The starting design was a 93-residue helical minibinder, lying with its fourth and fifth helices against the TnsA endonuclease N-terminal domain from Polaromonas sp. OV174. All the structures and binding effects that follow were inferred by computation, and none was observed in an experiment.

The target sequence: MVHSSITGRVHHYLSDGEEGIHLLAEFATDTVDIREQYALLPWEETQEIAKRLGLIHPRIPNTGVPAVMTTDLVVFKRHELGLQIVPIAVKTASELTGEGSDRVHEKLVIEREYWRARGLRRLLMTEDSVPKSKIHNLRFFHPGMNSRVSEQIDLAAFCEMFLQIWTPKAPLIDLLKVISSKFAVSNDVSIKALGCAIWRRELQIDFSHAVDHRRPLKLIVQDAHV

The starting binder: SELDALLERFRRGELTPEEAAEAAIEIMKARMGGPGTEEDAEELFEFFARVFEARGVELSEKQLAYLADLVENVVLGPPPSNMRFLVDFVVRN

Here is the predicted structure of the unmutated complex.
């Protein structure tokens, strides 16, 4: 389950891959809404697409009843001429390769045609579409996007002090202990404040390196303190 | 064009289907500098259609639809990481 401060909802994903793509979409500055397991309605349309193309429409197991097909994520982005709608299918590379993959591709084609009829192009994303370290860091810091951390600590003052004490060699856990003491808050509040700052882009990190409490944080700063 | 030259090398037996597919995708990605266009997708689709012709493989209408979708995902989707399943399709068929 993923709580999103952008949508104000809790989102449920069937896989870690879908959750990861959600975090990436939520992190993008132009995202205004994210919907998961988006039903492809009207129900008859995907059935007609499958029939027209000679493809097999999915069925509810053991019933023979056609299933309502879904798109894994639909991301709504701010665009100068309105909203941009980005449907996203999420699969593992193993699902898309090998002799058993034809059924997966068949369903993807039905989904593609549904969105194509609306003038939209469905993206396909896999675990290889984003760096694993970026998803790891976004997940690590996401709890800080709880709206209540700003009630417990002055985020601007936090960011200012973090930049003052940060060094490329100091372990993250040590910096958080210092800040927790200075602001008279728990370590939990301090890590959430850092997470909020990173997610709001008030502090920037190198997402090519996975964050670890016991190692230095790869903060991106102007190099004025050689 | 670079794709035409690559196709000719494939026809001469200088490349495996895997090598031809990987090289074609890299040529397209280098040329595009970002997300591609519908015309880029059509060009890459035509390249692969000619690779299958050279192999003597006739794709069904379903397989052509799968190829079109895979090509679009490579051209219009995120960076080169999506190319593995397109390469797999070409190699397997």
């Amino acid at each position: 389950m993923v709580h999103s401060s952008i949508t104000g909802r809790v989102h449920h994903y069937l896989s870690d891959g879908e959750e990861g793509i959600h975090l990436l979409a939520e992190f993008a500055t132009d995202t205004v809404d994210i919907r998961e397991q988006y039903a492809l309605l009207p129900w008859e349309e995907t059935q007609e697409i499958a029939k027209r193309l000679g493809l097999i429409h999915p069925r509810i197991p053991n019933t023979g009843v056609p299933a309502v097909m879904t798109t894994d994520l639909v991301v709504f982005k701010r665009h100068e001429l309105g909203l941009q709608i980005v449907p996203i299918a999420v699969k593992t590379a193993s699902e898309l390769t090998g002799e058993g993959s034809d059924r997966v591709h068949e369903k993807l084609v039905i989904e593609r045609e549904y969105w194509r009829a609306r003038g939209l192009r469905r993206l396909l994303m896999t675990e290889d579409s984003v760096p694993k370290s970026k998803i790891h860091n976004l997940r690590f810091f996401h709890p800080g996007m709880n709206s209540r951390v700003s009630e417990q600590i002055d985020l601007a003052a936090f960011c200012e002090m973090f930049l003052q004490i940060w060094t490329p060699k100091a372990p993250l856990i040590d910096l958080l202990k210092v800040i927790s003491s200075k602001f008279a808050v728990s370590n939990d509040v301090s890590i959430k404040a850092l997470g909020c700052a990173i997610w709001r882009r008030e502090l920037q990190i190198d997402f090519s390196h996975a964050v670890d409490h016991r190692r230095p944080l790869k903060l991106i700063v102007q190099d004025a303190h050689v | 064009s670079e794709l035409d030259a690559l196709l000719e090398r494939f026809r001469r037996g200088e490349l495996t289907p895997e090598e031809a597919a990987e090289a074609a995708i890299e040529i397209m990605k280098a040329r595009m500098g970002g997300p591609g266009t519908e015309e880029d997708a059509e060009e890459l689709f035509e390249f692969f259609a000619r690779v299958f012709e050279a192999r003597g493989v006739e794709l069904s209408e379903k397989q052509l639809a799968y190829l079109a979708d895979l090509v679009e995902n490579v051209v219009l989707g995120p960076p080169p990481s999506n190319m593995r399943f397109l390469v797999d399709f070409v190699v397997r068929n």

Along the binder's helix 4, Y66 rested on the target's H105, E106 and V109, while D69 and E72 met a cluster formed by the target's R112, R116 and R122. From helix 3, E38 paired with the target's R121. On helix 5, F85 lay against the target's L96, T97 and T126, with the binder's R84 and R92 reaching the target's D128 and D102, respectively.

The first variant changed K to Q at position 62, A to W at 68 and L to Y at 70. Carrying these, the binder was predicted to bind far worse than the starting design. It could not be placed reliably on the target, so we have only the old contacts to go on. In helix 4, K62 had leaned on the target's L55, while A68 and L70 had grazed its R112 and H105. Two large rings may have crowded that face.

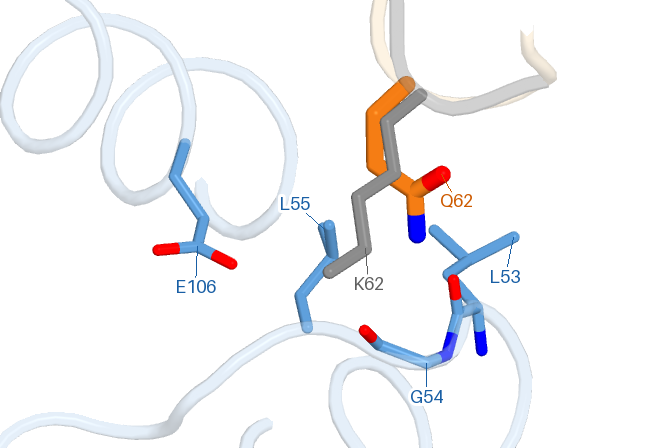
K to Q at position 62, overlaid on the earlier pose near the target's L55 and E106, with the old side chain gray, the new one orange and target residues blue. Only one of the repeated predictions is pictured each time, with dashes for its possible hydrogen bonds; the discussion ignores those that don't recur across predictions.

Next came N to D at position 73, L to Q at 76 and F to Y at 85. Against the running best, the predicted advantage lay heavily with the running best, and the variant's placement was uncertain. N73 had touched the target's L124, L76 its R121, and F85 the patch around its L96. All three replacements were more polar, which may have made burial costlier, though no single one can be blamed.

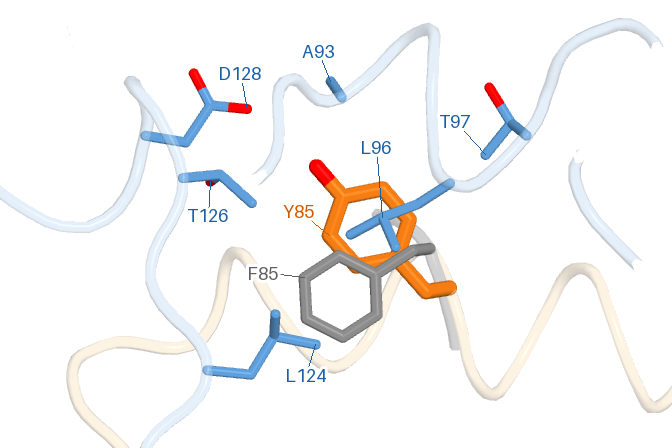
F to Y at position 85, with the target's L96, T97, T126 and D128.

Scoring R to Y at position 84 with R to H at 92 suggested much poorer binding. No dependable complex emerged. These helix 5 arginines had formed salt bridges with the target's D128 and D102, and neither replacement offered their reach or their reliable positive charge.

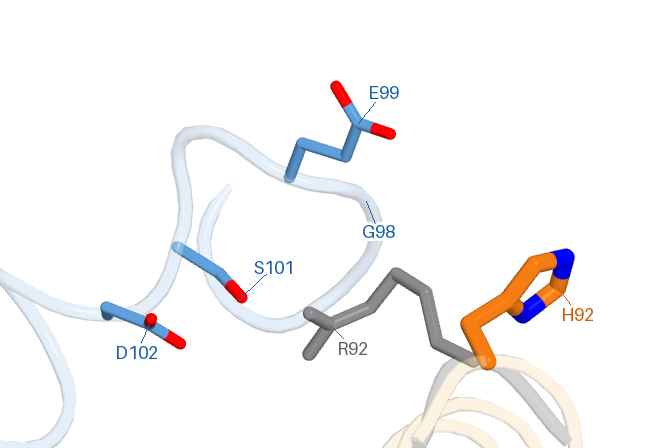
R to H at position 92, overlaid on the earlier pose beside the target's G98, S101 and D102.

With D to N at position 69, N to L at 82 and R to F at 84, the binder appeared in the model to bind much less tightly. Again its position was unresolved. N82 had only brushed the target's L124, but D69 had bridged the target's R112 and R122, and R84 its D128. Removing charge from both helices plausibly undid that pairing.

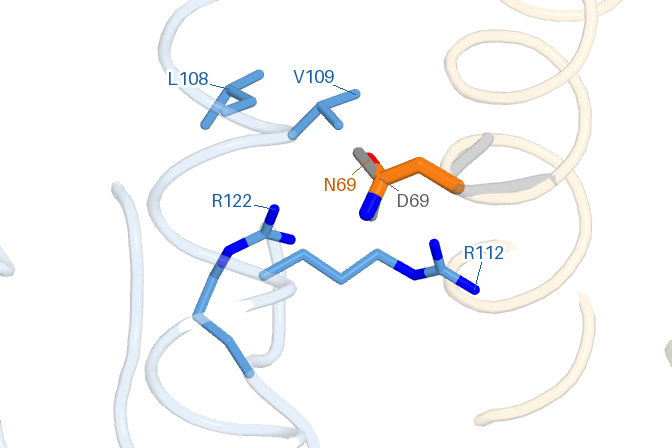
D to N at position 69, overlaid on the earlier pose near the target's R112 and R122.

Carrying E to R at position 46, A to E at 68 and R to Q at 84, the binder was predicted to bind worse than the running best, with no trustworthy placement. E46, in helix 3, had made no lasting contact, and A68 very little. Giving up R84's bridge to the target's D128 was a possible cause, although that arginine was never replaced alone.

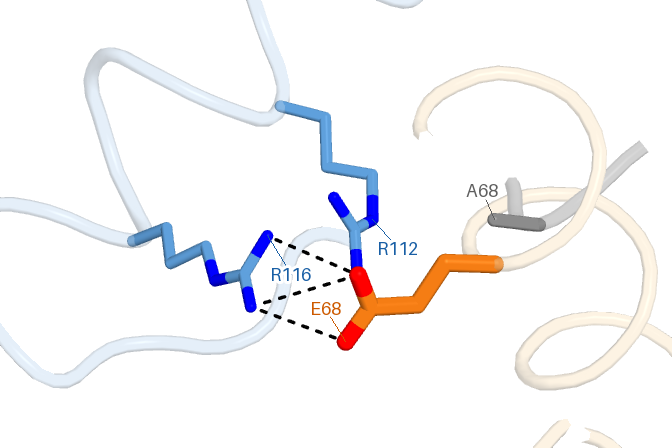
A to E at position 68, with the target's R112 and R116.

Then we had N to F at position 73, P to S at 78 and R to F at 92. The computed comparison strongly favored the running best, and the variant found no convincing fit. N73 had sat against the target's L124, and the loop residue P78 against its S129. Phenylalanine could reproduce neither R92's hydrogen bond to the target's S101 nor its bridge to D102, and losing proline may have loosened the loop.

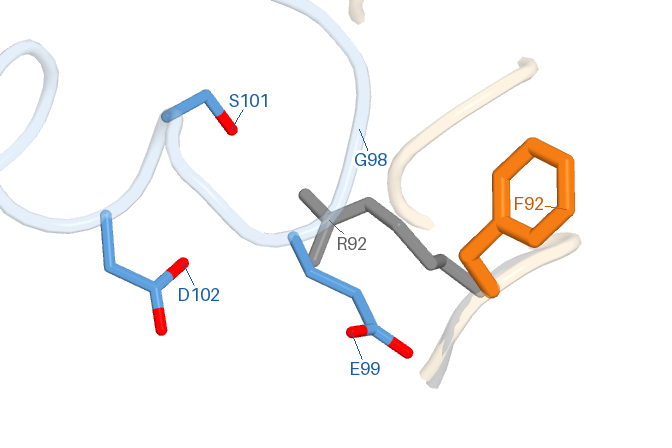
R to F at position 92, overlaid on the earlier pose beside the target's G98, S101 and D102.

Scoring E to R at position 61, A to E at 68 and F to Y at 85 suggested much better binding. This became the running best, and all three changes were carried forward. Where alanine had hardly reached, E68 formed salt bridges with the target's R112 and R116. Y85 kept the old ring's packing, added the target's A93, and hydrogen-bonded to its T126 and D128, as suits a ring whose hydroxyl finds polar partners. R61 only skimmed the target's R52 and L53, and the binder's Y66 gained contact with the target's D102.

Notice that E68 and Y85 had each appeared in a losing variant. A change can be masked by its companions, and here, too, the credit belonged to the group.

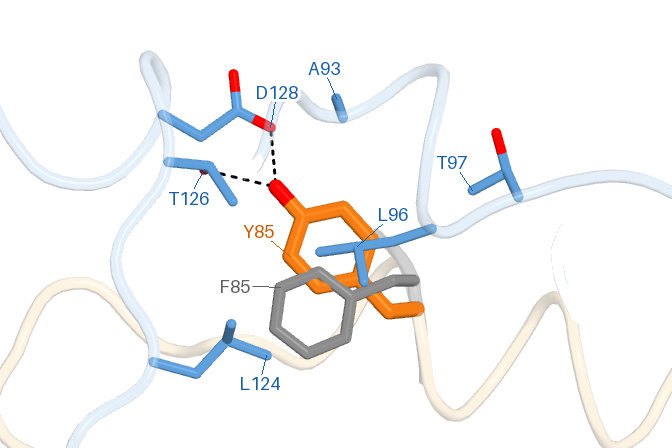
F to Y at position 85, with the target's A93, L96, T97, T126 and D128.

With R to I at position 61, Y to V at 85 and R to K at 92, the binder was modelled as binding less tightly than the new running best. I61 made no regular contact. V85 still touched the target's A93 and L96 but lost the tyrosine's hydrogen bonds. K92 bonded to the backbone of the target's T97, giving up arginine's links to G98, E99, S101 and D102. Positive charge alone seemed insufficient there, although the binder's Y66 also lost much of its packing.

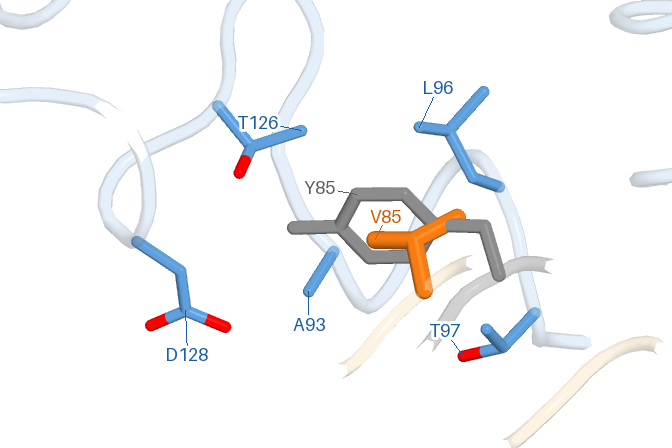
Y to V at position 85, with the target's A93, L96, T126 and D128.

Carrying N to M at position 82 and R to T at 92, the binder was expected to bind worse than the running best. In helix 5, M82 traded a hydrogen bond to the backbone of the target's L124 for packing on L124 and T126. T92, presumably too short, kept none of arginine's contacts. Once more the binder's Y66 came away from the target's D102, E106 and V109.

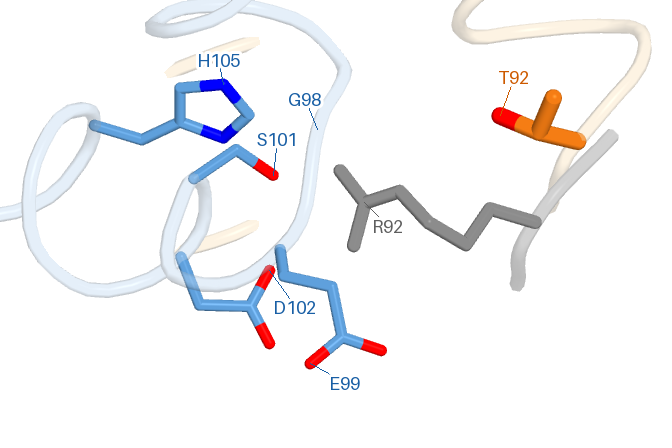
R to T at position 92, with the target's G98, E99, S101 and D102.

For E to H at position 38, E to Q at 68 and P to R at 78, the predicted advantage went to the running best by a wide margin. The complex could not be modelled with confidence. The two glutamates had paired with the target's R121, R112 and R116, and P78 had by now settled against its L123. Removing two acids and adding a base probably suited this positive surface poorly.

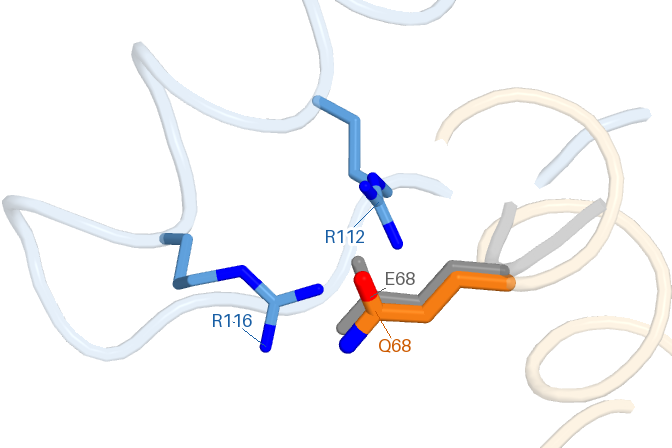
E to Q at position 68, with the target's R112 and R116.

Scoring Y to Q at position 66 with Y to V at 85 suggested poorer binding. Q66 held on to the target's H105 and V109 but let go of D102 and E106, while V85 touched only the target's L96. New polar contacts elsewhere, including a bridge from the binder's R84 to the target's E127, apparently could not make up for two broad rings.

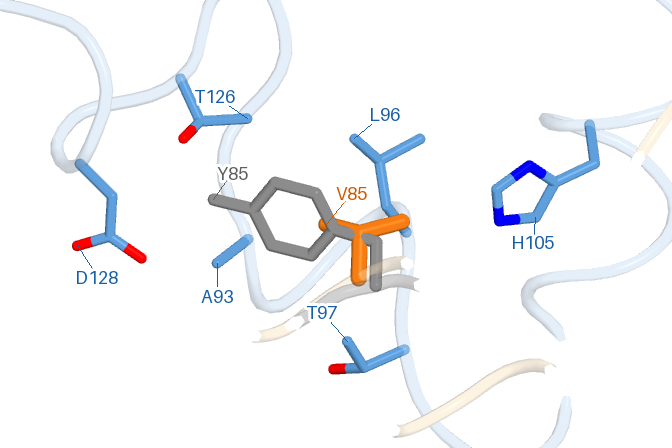
Y to V at position 85, with the target's L96, T97, T126 and D128.

With R to A at position 61 and Y to H at 66, the binder's predicted grip was much weaker. A61 lost arginine's faint contact. H66 packed and hydrogen-bonded with the target's H105 but no longer reached D102, E106 or V109. The binder's neighboring A65 and L70 lost their packing too, hinting that tyrosine helped seat this stretch of helix 4.

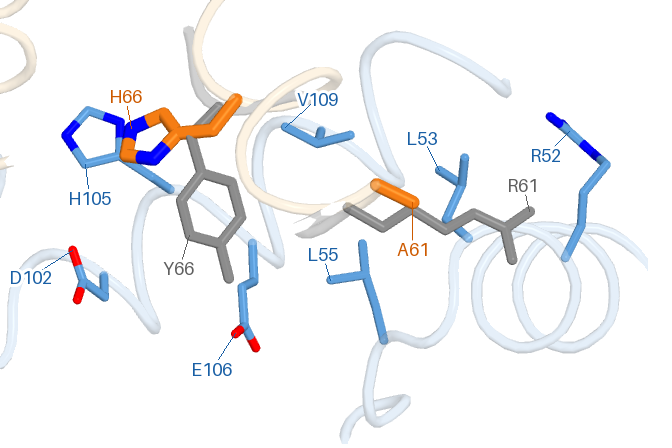
Y to H at position 66 and R to A at 61, with the target's R52, L53, D102, H105, E106 and V109.

Carrying A to M at position 65, E to I at 68 and Y to L at 85, the binder was predicted to bind worse than the running best. M65 extended alanine's contact with the target's V109 to L53 and L55. But I68 lost both salt bridges, L85 kept only the target's L96, and the binder's R84 parted from the target's D128. Those losses probably outweighed the extra hydrophobic packing.

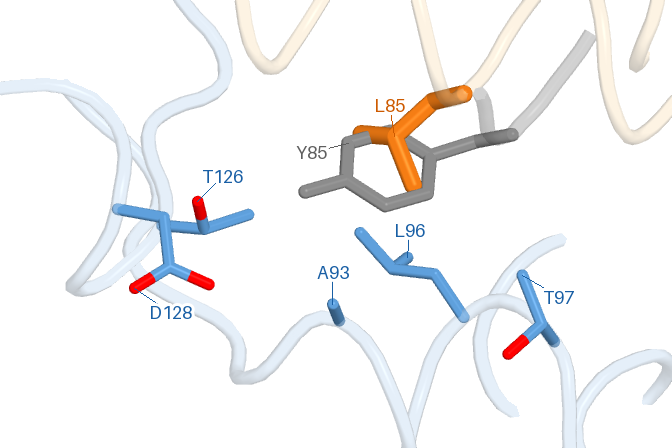
Y to L at position 85, with the target's A93, L96, T97 and T126.

For A to G at position 65 and E to N at 68, the calculation came down heavily for the running best, leaving the variant without a credible placement. Glycine removed the methyl group that had touched the target's V109, and asparagine had no charge to offer its R112 and R116. Both residues also tend to destabilize a helix.

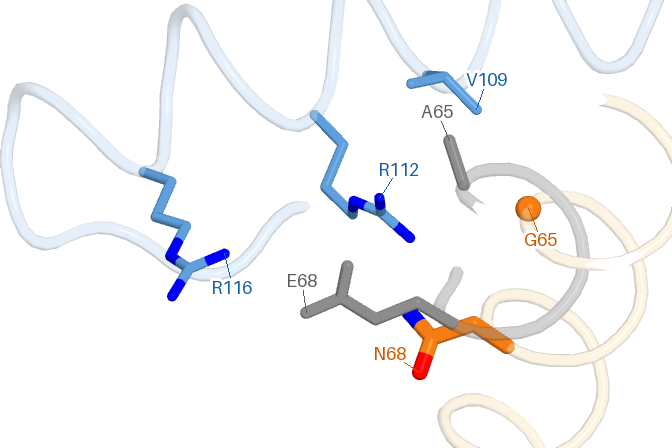
E to N at position 68 and A to G at 65, with the target's V109, R112 and R116.

Scoring E to R at position 38, E to K at 68 and E to A at 72 suggested much poorer binding. No reliable arrangement was found. Between them, these glutamates had bridged the target's R112, R116 and R121, so reversing two charges and deleting the third likely turned attraction into repulsion.

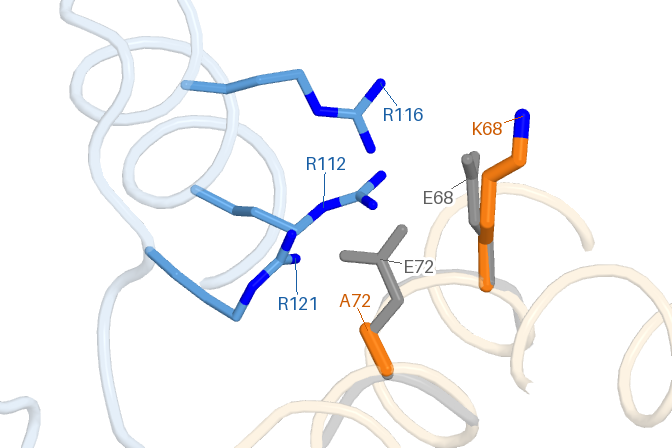
E to K at position 68 and E to A at 72, overlaid on the earlier pose near the target's R112, R116 and R121.

With A to L at position 65 and E to D at 72, the binder was predicted to bind more tightly, and both changes were kept. L65 reached beyond the target's V109 to L53 and L55, as methionine had, but this time with E68 and Y85 intact. The shorter D72 retained the bridge to the target's R112 and lost the one to R121. Elsewhere, the binder's P79 gained packing on the target's S129, and Y85 lost its bond to the target's D128. Filling the hydrophobic patch was the likelier source of the gain, though the two changes were never separated.

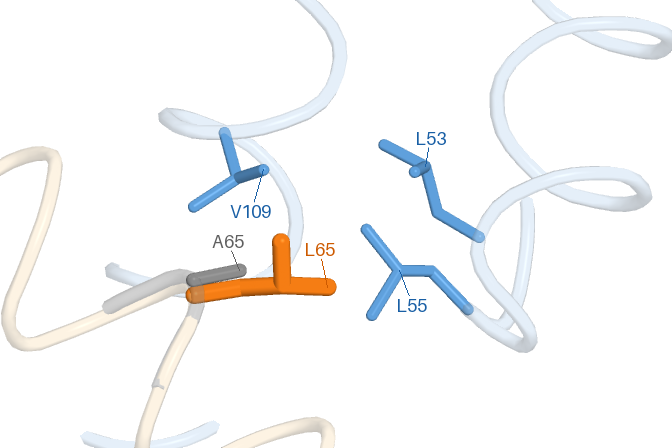
A to L at position 65, with the target's L53, L55 and V109.

That variant was the best overall, with a confidently modelled interface and far better predicted binding than the start. It had acquired R61, L65, E68, D72 and Y85, with R61 now hydrogen-bonding to the backbone of the target's R52 and L53.

The final binder: SELDALLERFRRGELTPEEAAEAAIEIMKARMGGPGTEEDAEELFEFFARVFEARGVELSRKQLLYLEDLVDNVVLGPPPSNMRYLVDFVVRN

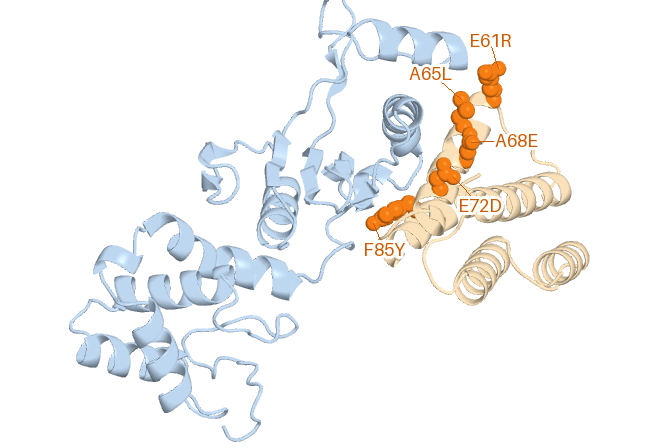
The whole final complex, with the target pale blue, the binder pale orange and the side chains that differ from the start as orange spheres.

So what did this target want? Bearing in mind that changes always came in groups, the predictions favored acids at binder positions 38, 68, 69 and 72, facing the target's R112, R116, R121 and R122. They favored leucine at 65 against the target's L53, L55 and V109, and tyrosines at 66 and 85, one spanning the target's helix around H105 and the other covering L96 while bonding to T126. They also favored arginines at 84 and 92, reaching the target's D128 and D102. What they argued against was neutralizing or reversing those acids, shrinking either tyrosine, and replacing either arginine, even with lysine at 92.